# Editing a nanobody against a TusC homolog

The target, Protein TusC homolog: MSKICIINTRPPYGSTAAKDALDTALVSASYDQDTSLLFLGDGIYQLMKGQQPEALPQKNPGAMFQALEMYGIENVLLCLEDMLDRGLQESDLTIPVQLLARKEIGGWLGQQDRVFNF

The starting nanobody (VHH): QVQLQESGGGLVQAGGSLRLSCTTSGLISSLKVLSWFRQAPGEEREFVGAIYLSVSYTDYADSVKGRFTISRDNAKNTFYLQMNSLKTEDTAVYYCAASTRIVGRNPEDYDYWGQGTQVTVSS

The two are predicted to dock like this:
């Protein structure tokens, strides 16, 4: 079982990055890989409660993250400093996350077999 | 269910140093962040710094960065604010605060507060 990390750096709309990252994670998990999601920078906005841009074609991010539970993806990690810099706290997020300090991220990524950056 | 008690306040000359202590008791295993705030007369409560308990991160307000240091002694359930190179503008009542959630610099997000300790920096 390989350890796979999908890095999310882009917001939930305005591009296909968030959708592509989620699709990759679901495929990885469906092939019984130990799949983790890591949210950095503006990628953190993908996890916010109640966010559905009315003018954009992006599906509701909350609905997409319900699929994580269905596929058994439990390792969702987030950079603490990036969350705090954006004025966010854990209660703003749709799912529970594991927080990492920025200085811990490199070591944690070094334990992964494959890393995909979106 | 969590109690916080500050100590170590007092009068100090500008350029001097002072160490404040905050002793935590009660259901402290649930705490995720410990912070220092301060309030001068007629002003709003101002963030000083925070230590995050399960994540190796300490945050400081720009006005104190490089002069103040937060540390912990887990054996004593105590965290400290070491204040060096004190200025008259550091005069305030200093409060320790705690939360069971990961929160930032907004005092309204903190659940538990101490009673405060006065720090006076004379010129």
């Amino acid at each position: 079982m390989s350890k796979i990390c999908i890095i999310n750096t882009r917001p939930p709309y305005g591009s296909t990055a968030a959708k592509d990252a989620l699709d990759t994670a679901l495929v990885s998990a469906s092939y019984d890989q130990d799949t983790s999601l890591l949210f950095l920078g503006d990628g953190i906005y993908q996890l916010m409660k109640g966010q559905q841009p009315e003018a954009l074609p992006q599906k509701n991010p909350g609905a997409m993250f319900q699929a994580l539970e269905m596929y058994g993806i439990e390792n969702v990690l987030l950079c603490l400093e990036d969350m705090l810099d954006r004025g966010l706290q854990e209660s703003d997020l749709t799912i529970p996350v594991q927080l990492l300090a920025r200085k811990e991220i490199g070591g944690w990524l070094g334990q992964q077999d494959r890393v995909f950056n979106f | 269910q969590v109690q916080l008690q500050e100590s170590g306040g007092g009068l100090v000359q500008a350029g001097g140093s002072l160490r404040l202590s905050c002793t935590t008791s009660g259901l402290i295993s649930s705490l995720k962040v410990l912070s220092w705030f301060r309030q001068a007369p007629g002003e709003e409560r101002e963030f000083v710094g925070a230590i995050y308990l399960s994540v190796s991160y300490t945050d400081y307000a720009d006005s104190v960065k490089g002069r103040f240091t937060i540390s912990r002694d887990n054996a004593k359930n105590t965290f400290y604010l070491q204040m060096n190179s004190l200025k008259t503008e550091d005069t305030a009542v200093y409060y320790c605060a705690a939360s069971t959630r990961i929160v930032g610099r907004n005092p309204e997000d903190y659940d538990y507060w101490g009673q405060g300790t006065q720090v006076t920096v004379s010129s």

The site combines a hydrophobic patch with a polar edge. Target L80, M83 and L84 lie on a helix, beside a strand carrying target L99 and L100. The edge runs from target Q89, in a loop, into helical target E90 and S91.

In the binder's CDR2, Y52 rests against target L80 and L84, V55 against target L80, L99, L100 and A101, and Y57 against target L80 and E81. In CDR3, I102 meets target M83, E90 and L99, while R101 hydrogen-bonds to target Q89. K32 in CDR1 forms a salt bridge with target E90.

Numbering is sequential along each chain, and residues belong to the binder unless marked as the target's. All structures and outcomes here are computed predictions, with no assay behind them. Each variant is built on and compared with the template, the best design so far.

## 1. Y57F, V103T, G104D, D109R

Y57 lies against target L80 and E81. In CDR3, V103 grazes target L84 and Q89, G104 grazes target L84, and D109 has no steady partner. The variant is inferior by the score. It has no reliable pose, so contacts cannot identify the costly edit.

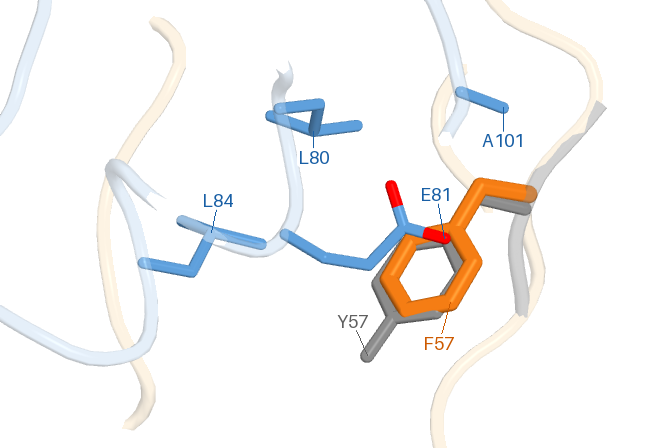
Y57F near target L80, E81 and L84, with the old side chain gray, the new one orange and target residues blue. Throughout, dashed lines are the polar contacts of just the one model drawn; the description keeps to bonds found in a majority of the models.

## 2. Y52K, V55L, I102F, D109E

Y52, V55 and I102 together cover the hydrophobic patch, while D109 stands apart. These edits are predicted to be strongly deleterious, and the binding mode becomes uncertain. A charge beside target L80 and L84 may be unfavorable, and the larger side chains at 55 and 102 may crowd the interface.

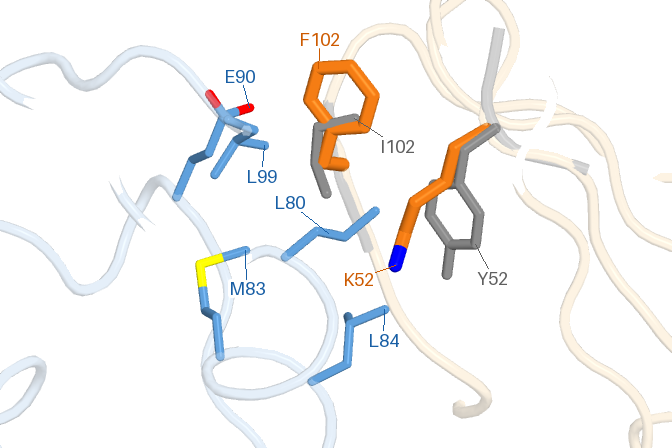
I102F and Y52K laid onto the template's pose, with target L80, M83, L84, E90 and L99.

## 3. Y57F, R101Y, I102L, G104T

This set alters R101, the partner of target Q89, along with the packing residues Y57 and I102 and the marginal G104. By the score, it is inferior. No trustworthy placement emerges, perhaps because three nearby substitutions reshape CDR3.

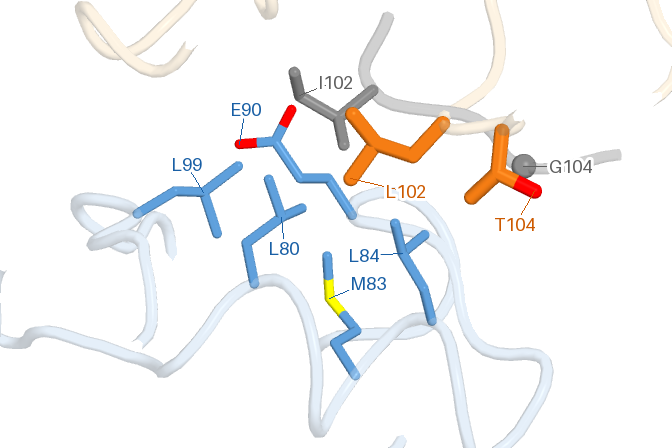
I102L and G104T beside target M83, L84, E90 and L99.

## 4. Y52V, S56A, Y57S, G104E

Both tyrosines lean on target L80. S56 in CDR2 skims target A101, K103 and E104, and G104 skims target L84. The result is far inferior by the score, with no dependable pose. Removing two rings probably strips much of the cover from the helix.

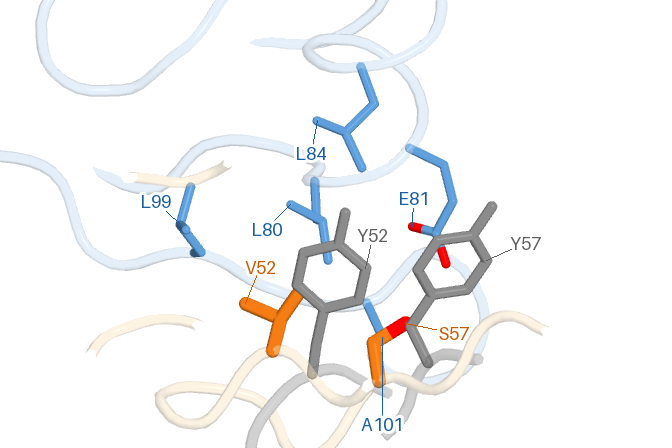
Y57S and Y52V facing target L80, E81 and L84.

## 5. V33T, S56T, T100K, V103E

V33 in CDR1 and T100 in CDR3 make no lasting target contact, and S56 and V103 make only light ones. The combination is predicted to be highly deleterious. Its pose is unresolved, leaving the cause open: the loops may shift, or E103 may be repelled by an acidic site.

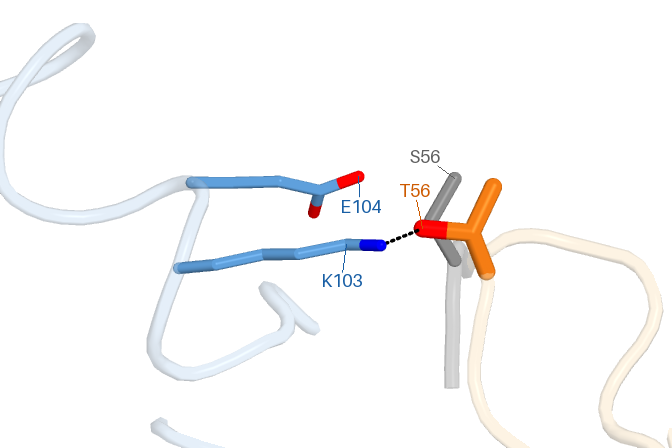
S56T next to target K103 and E104.

## 6. R101Q, V103T

R101 hydrogen-bonds to target Q89, which V103 only brushes. The pair is predicted to be beneficial, and both edits enter the template.

Q101 lies against target Q89 and hydrogen-bonds to target Q89 and S91, as well as to the backbone of target E90 and S91. T103 also packs against and bonds to target Q89. Elsewhere, S56 gains a hydrogen bond to target K103, and the main chains of I102 and target E90 pair up. Compact, neutral polar groups seem to let CDR3 settle along this edge, though the two edits cannot be credited separately.

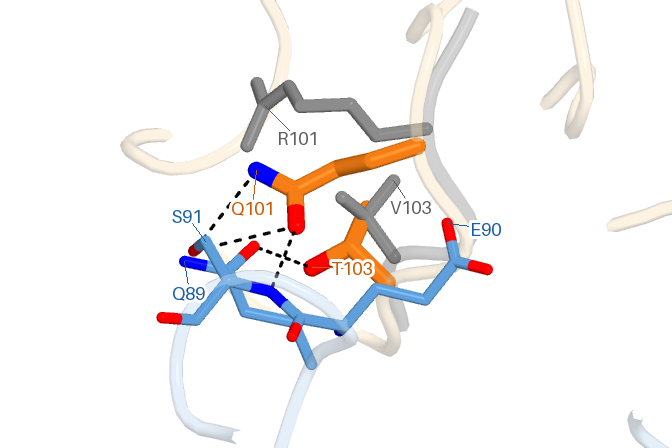
R101Q and V103T with target Q89, E90 and S91.

## 7. S56K, Y57F, I102V, D109N

In the template, S56 bonds to target K103, Y57 covers target L80, E81 and L84, I102 meets target M83, E90 and L99, and D109 now touches target Q89. This variant is superior by the score, so all four edits carry forward.

K56 gives up the hydrogen bond, and F57 keeps target L80 and E81 but loses target L84. V102 preserves the packing and backbone bonds, and N109 stays against target Q89. The contacts do not explain the gain. One possibility is that adding a positive charge and removing a negative one suits the acidic surface.

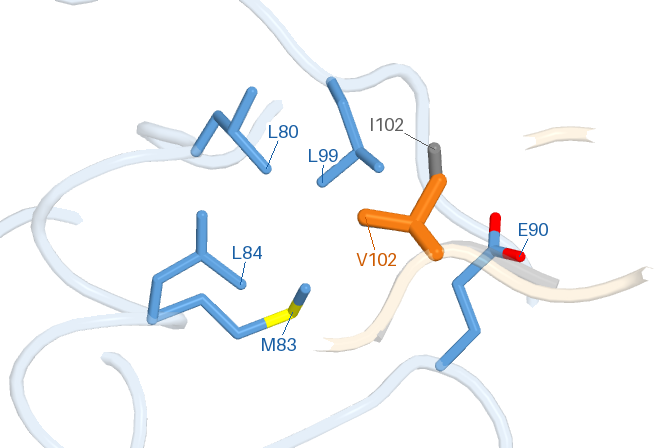
I102V among target M83, E90 and L99.

## 8. V55A, K56Q, V102I, T103S

V55 sits against target L80, L99 and A101, with K56 at the margin. V102 and T103 bond to target E90 and Q89, respectively. The prediction is strongly deleterious, and the binder cannot be placed with confidence. Trimming 55 and 103 could leave gaps at both the patch and the edge.

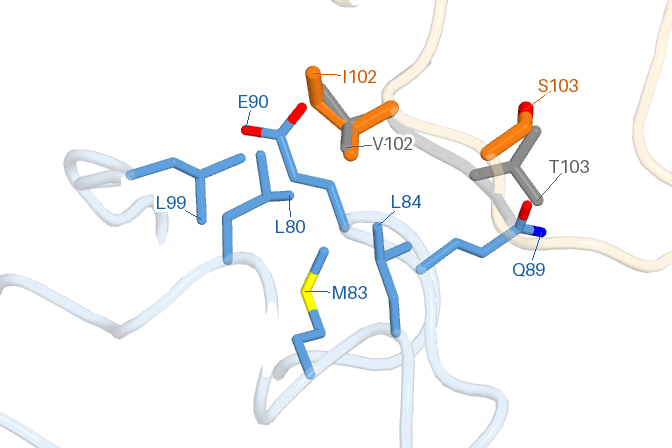
V102I and T103S near target M83, Q89, E90 and L99.

## 9. K56S, V102I, T103V, N109P

Three edits restore starting residues, and the fourth introduces proline. K56 grazes target A101 and K103, V102 pairs with target E90, and T103 and N109 contact target Q89. By the score, the variant is far inferior.

S56 makes only glancing contacts, I102 keeps the valine's partners, and V103 and P109 both touch target Q89. However, the hydrogen bond from 103 is gone, and Q101 loses its packing against target Q89 and its bond to the target E90 backbone. Valine has threonine's shape without its hydroxyl, which suggests that this group helps organize the network, although proline or the other edits may also disturb it.

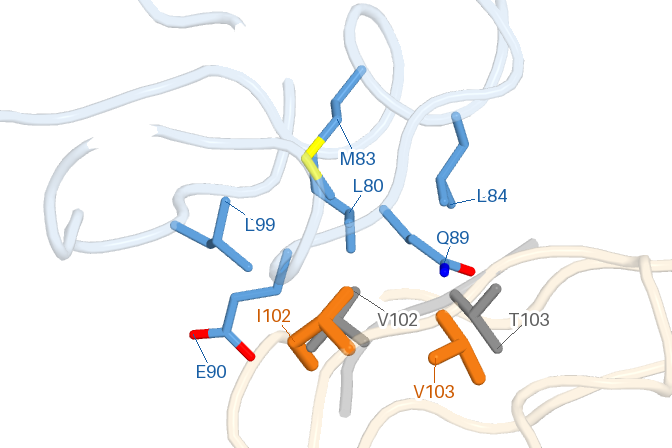
V102I and T103V alongside target M83, Q89, E90 and L99.

## 10. Y52F, V55G, F57L, Q101G

Y52, V55 and F57 surround target L80, while Q101 bonds along the polar edge. Changing them together is predicted to be severely deleterious. No clear pose remains. The glycines remove side chains from both halves of the interface and probably loosen both loops.

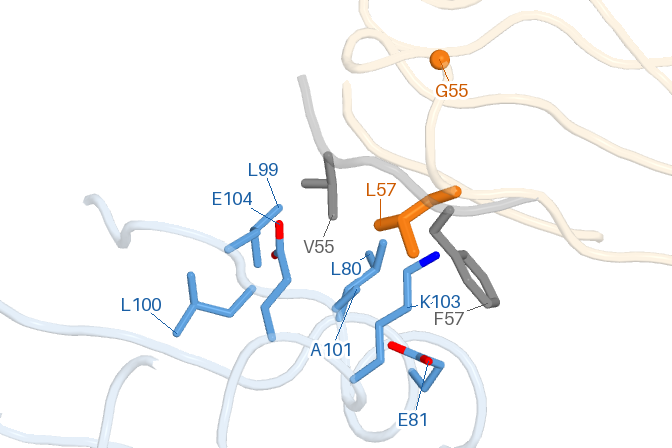
F57L and V55G superimposed on the template's pose, with target L80, E81, L99 and A101.

## 11. K32Q, F57Y, V102P, T103A

K32 and V102 both engage target E90, T103 bonds to target Q89, and F57 rests on the helix. The variant proves far inferior by the score and lacks a credible pose. Chemistry suggests several losses: glutamine cannot form the salt bridge, proline has no backbone NH, and alanine has no hydroxyl.

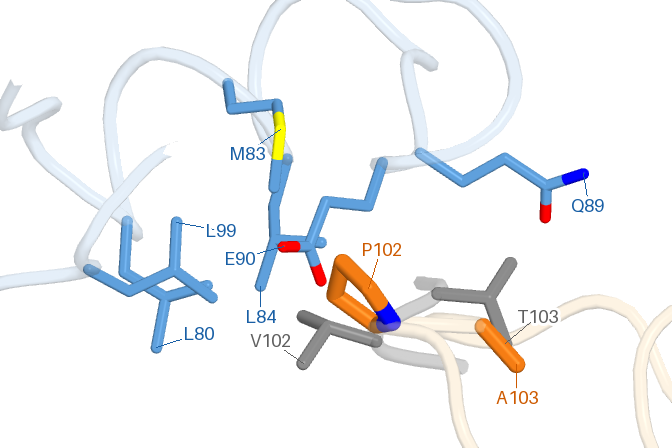
V102P and T103A by target M83, Q89, E90 and L99.

## 12. Y52R, F57Y, Q101I, T103P

Y52 and F57 share target L80, and Q101 and T103 share target Q89. A strongly deleterious effect is predicted, with the complex left ill-defined. Neither new CDR3 side chain can hydrogen-bond, and arginine is likely a poor match for the target's leucines.

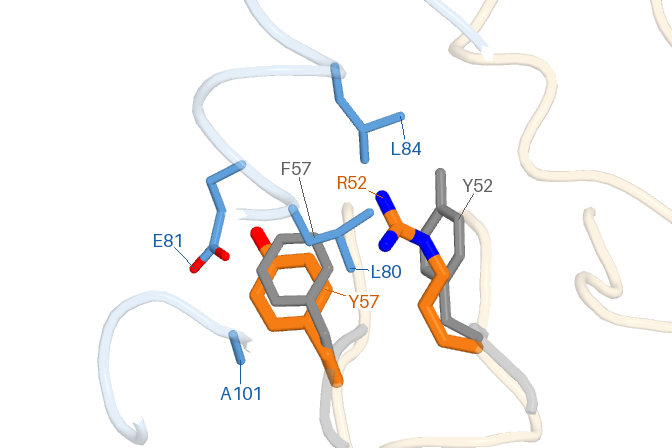
F57Y and Y52R laid onto the template's pose, near target L80, E81 and L84.

## 13. N109K

N109 rests against target Q89. On its own, this edit is inferior by the score. K109 keeps that contact, but Q101 loses its bond to the target E90 backbone. The longer, charged side chain may unsettle the neighboring network, so positive charge is no general remedy on this acidic surface.

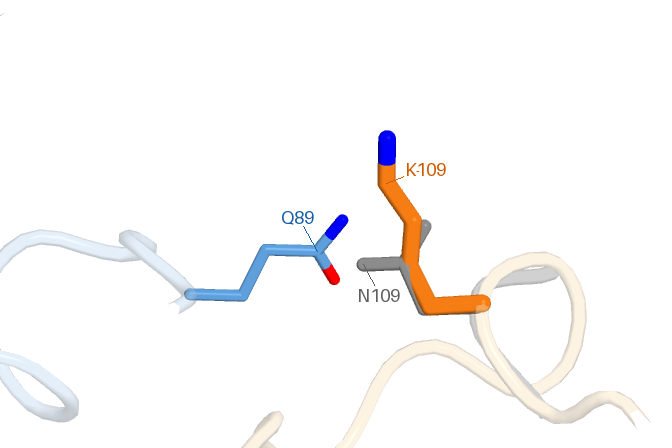
N109K beside target Q89.

## 14. Y52L, V55M, F57L, N109E

The three CDR2 residues cluster around target L80, and N109 adjoins target Q89. The set is predicted to be highly deleterious and yields no convincing pose. All three CDR2 replacements are hydrophobic, hinting that shape matters too, but the added negative charge could also be responsible.

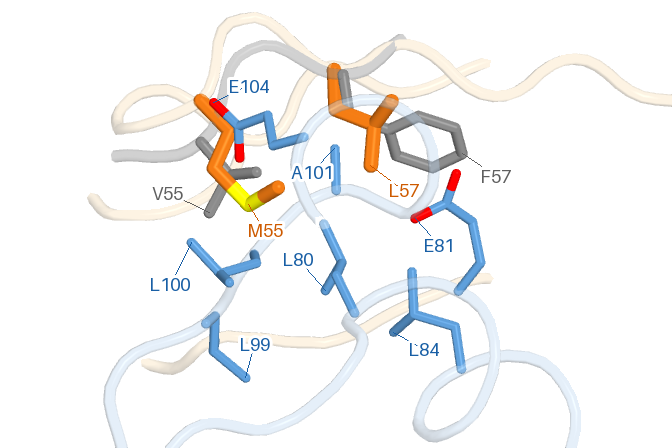
V55M and F57L overlaid on the template's pose, with target L80, E81, L99 and A101.

## 15. F57L

The F57 ring lies across target L80 and E81. Replacing it with leucine is predicted to be deleterious. L57 reaches the same two residues, yet V55 loses contact with target L99. The broad ring may help seat CDR2 so that its neighbor can reach the strand.

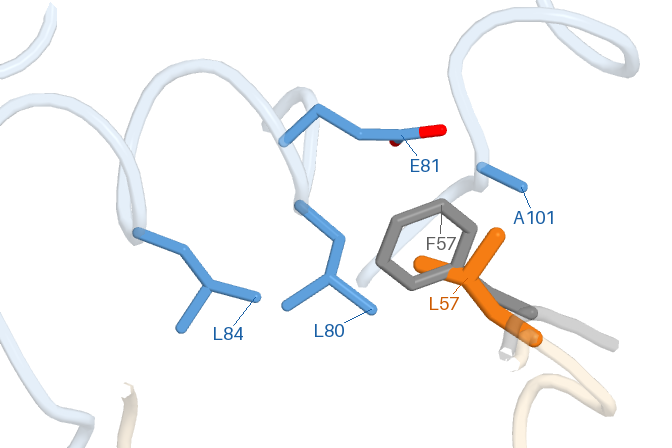
F57L against target L80, E81 and L84.

## 16. Y52S, V55T, F57W, V102N

All four original residues contact the hydrophobic patch, with V55 and V102 sharing target L99. The score marks this variant as far inferior. Its placement is uncertain. Three small polar side chains probably suit the patch poorly, and tryptophan may need more room than is available.

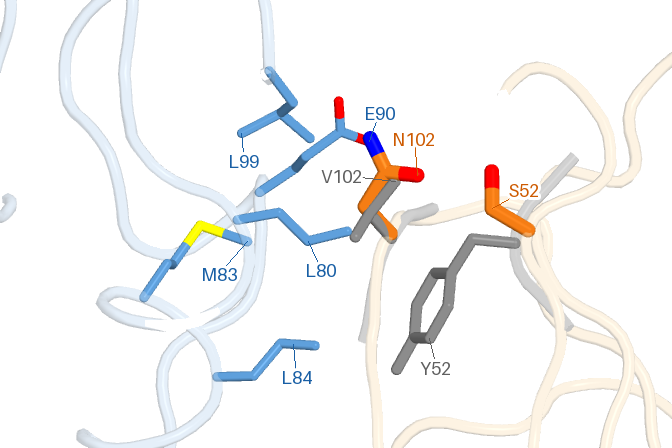
V102N and Y52S mapped onto the template's pose, with target L80, M83, L84, E90 and L99.

## 17. Q101N

Q101 bonds to target Q89 and S91 and to the backbone of target E90 and S91. Shortening it by one methylene is predicted to be beneficial, and the edit is kept.

N101 retains all those bonds and the packing against target Q89. V102 loses its contact with target M83 and one hydrogen bond to target E90, though the main-chain pairing survives. Contacts alone do not account for the improvement; a shorter amide may hold the same network with less flexibility to give up.

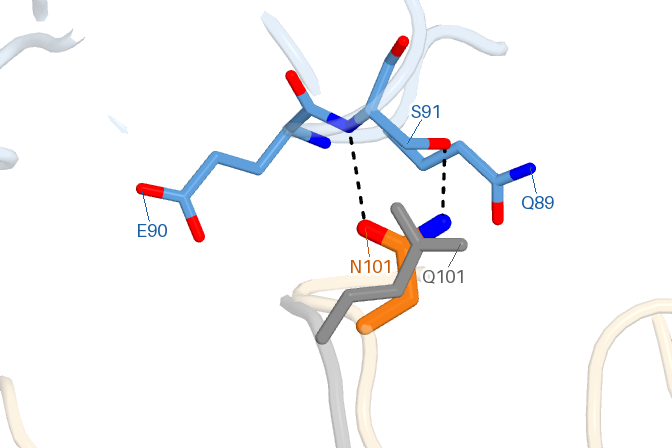
Q101N with target Q89, E90 and S91.

## What the target wants from a binder

The best design overall is variant 17: QVQLQESGGGLVQAGGSLRLSCTTSGLISSLKVLSWFRQAPGEEREFVGAIYLSVKFTDYADSVKGRFTISRDNAKNTFYLQMNSLKTEDTAVYYCAASTNVTGRNPENYDYWGQGTQVTVSS

It carries S56K, Y57F, R101N, I102V, V103T and D109N. It is far superior to the start by the score, and its interface is predicted with confidence.

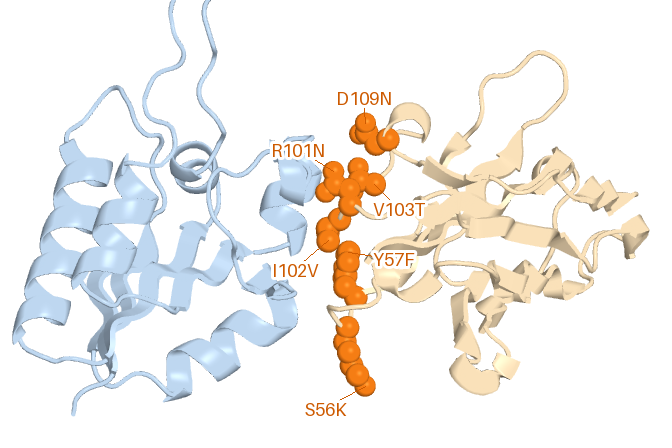
The whole final complex, with the target pale blue, the binder pale orange and side chains that differ from the start as orange spheres.

On the hydrophobic patch, the predictions favor aromatic rings at 52 and 57 and a compact valine at 55, all gathered around target L80. Only position 57 is tested alone, where phenylalanine is preferred to leucine. Support for Y52 and V55 comes from their contacts and from combined edits.

Along the polar edge, they favor short, neutral hydrogen-bonding side chains: an amide at 101, with asparagine ahead of glutamine, and threonine at 103 facing target Q89. Between them, V102 packs against target L99 and pairs its backbone with target E90, whose charge is met by K32. At 109, asparagine is preferred to lysine.

The predictions argue against charged or small polar side chains on the patch, loss of the CDR2 rings, glycine or proline at contact positions, and removal of the hydrogen-bonding groups at 101 and 103. Most of these warnings rest on combined edits, so they say more about the kind of surface to preserve than about any single substitution.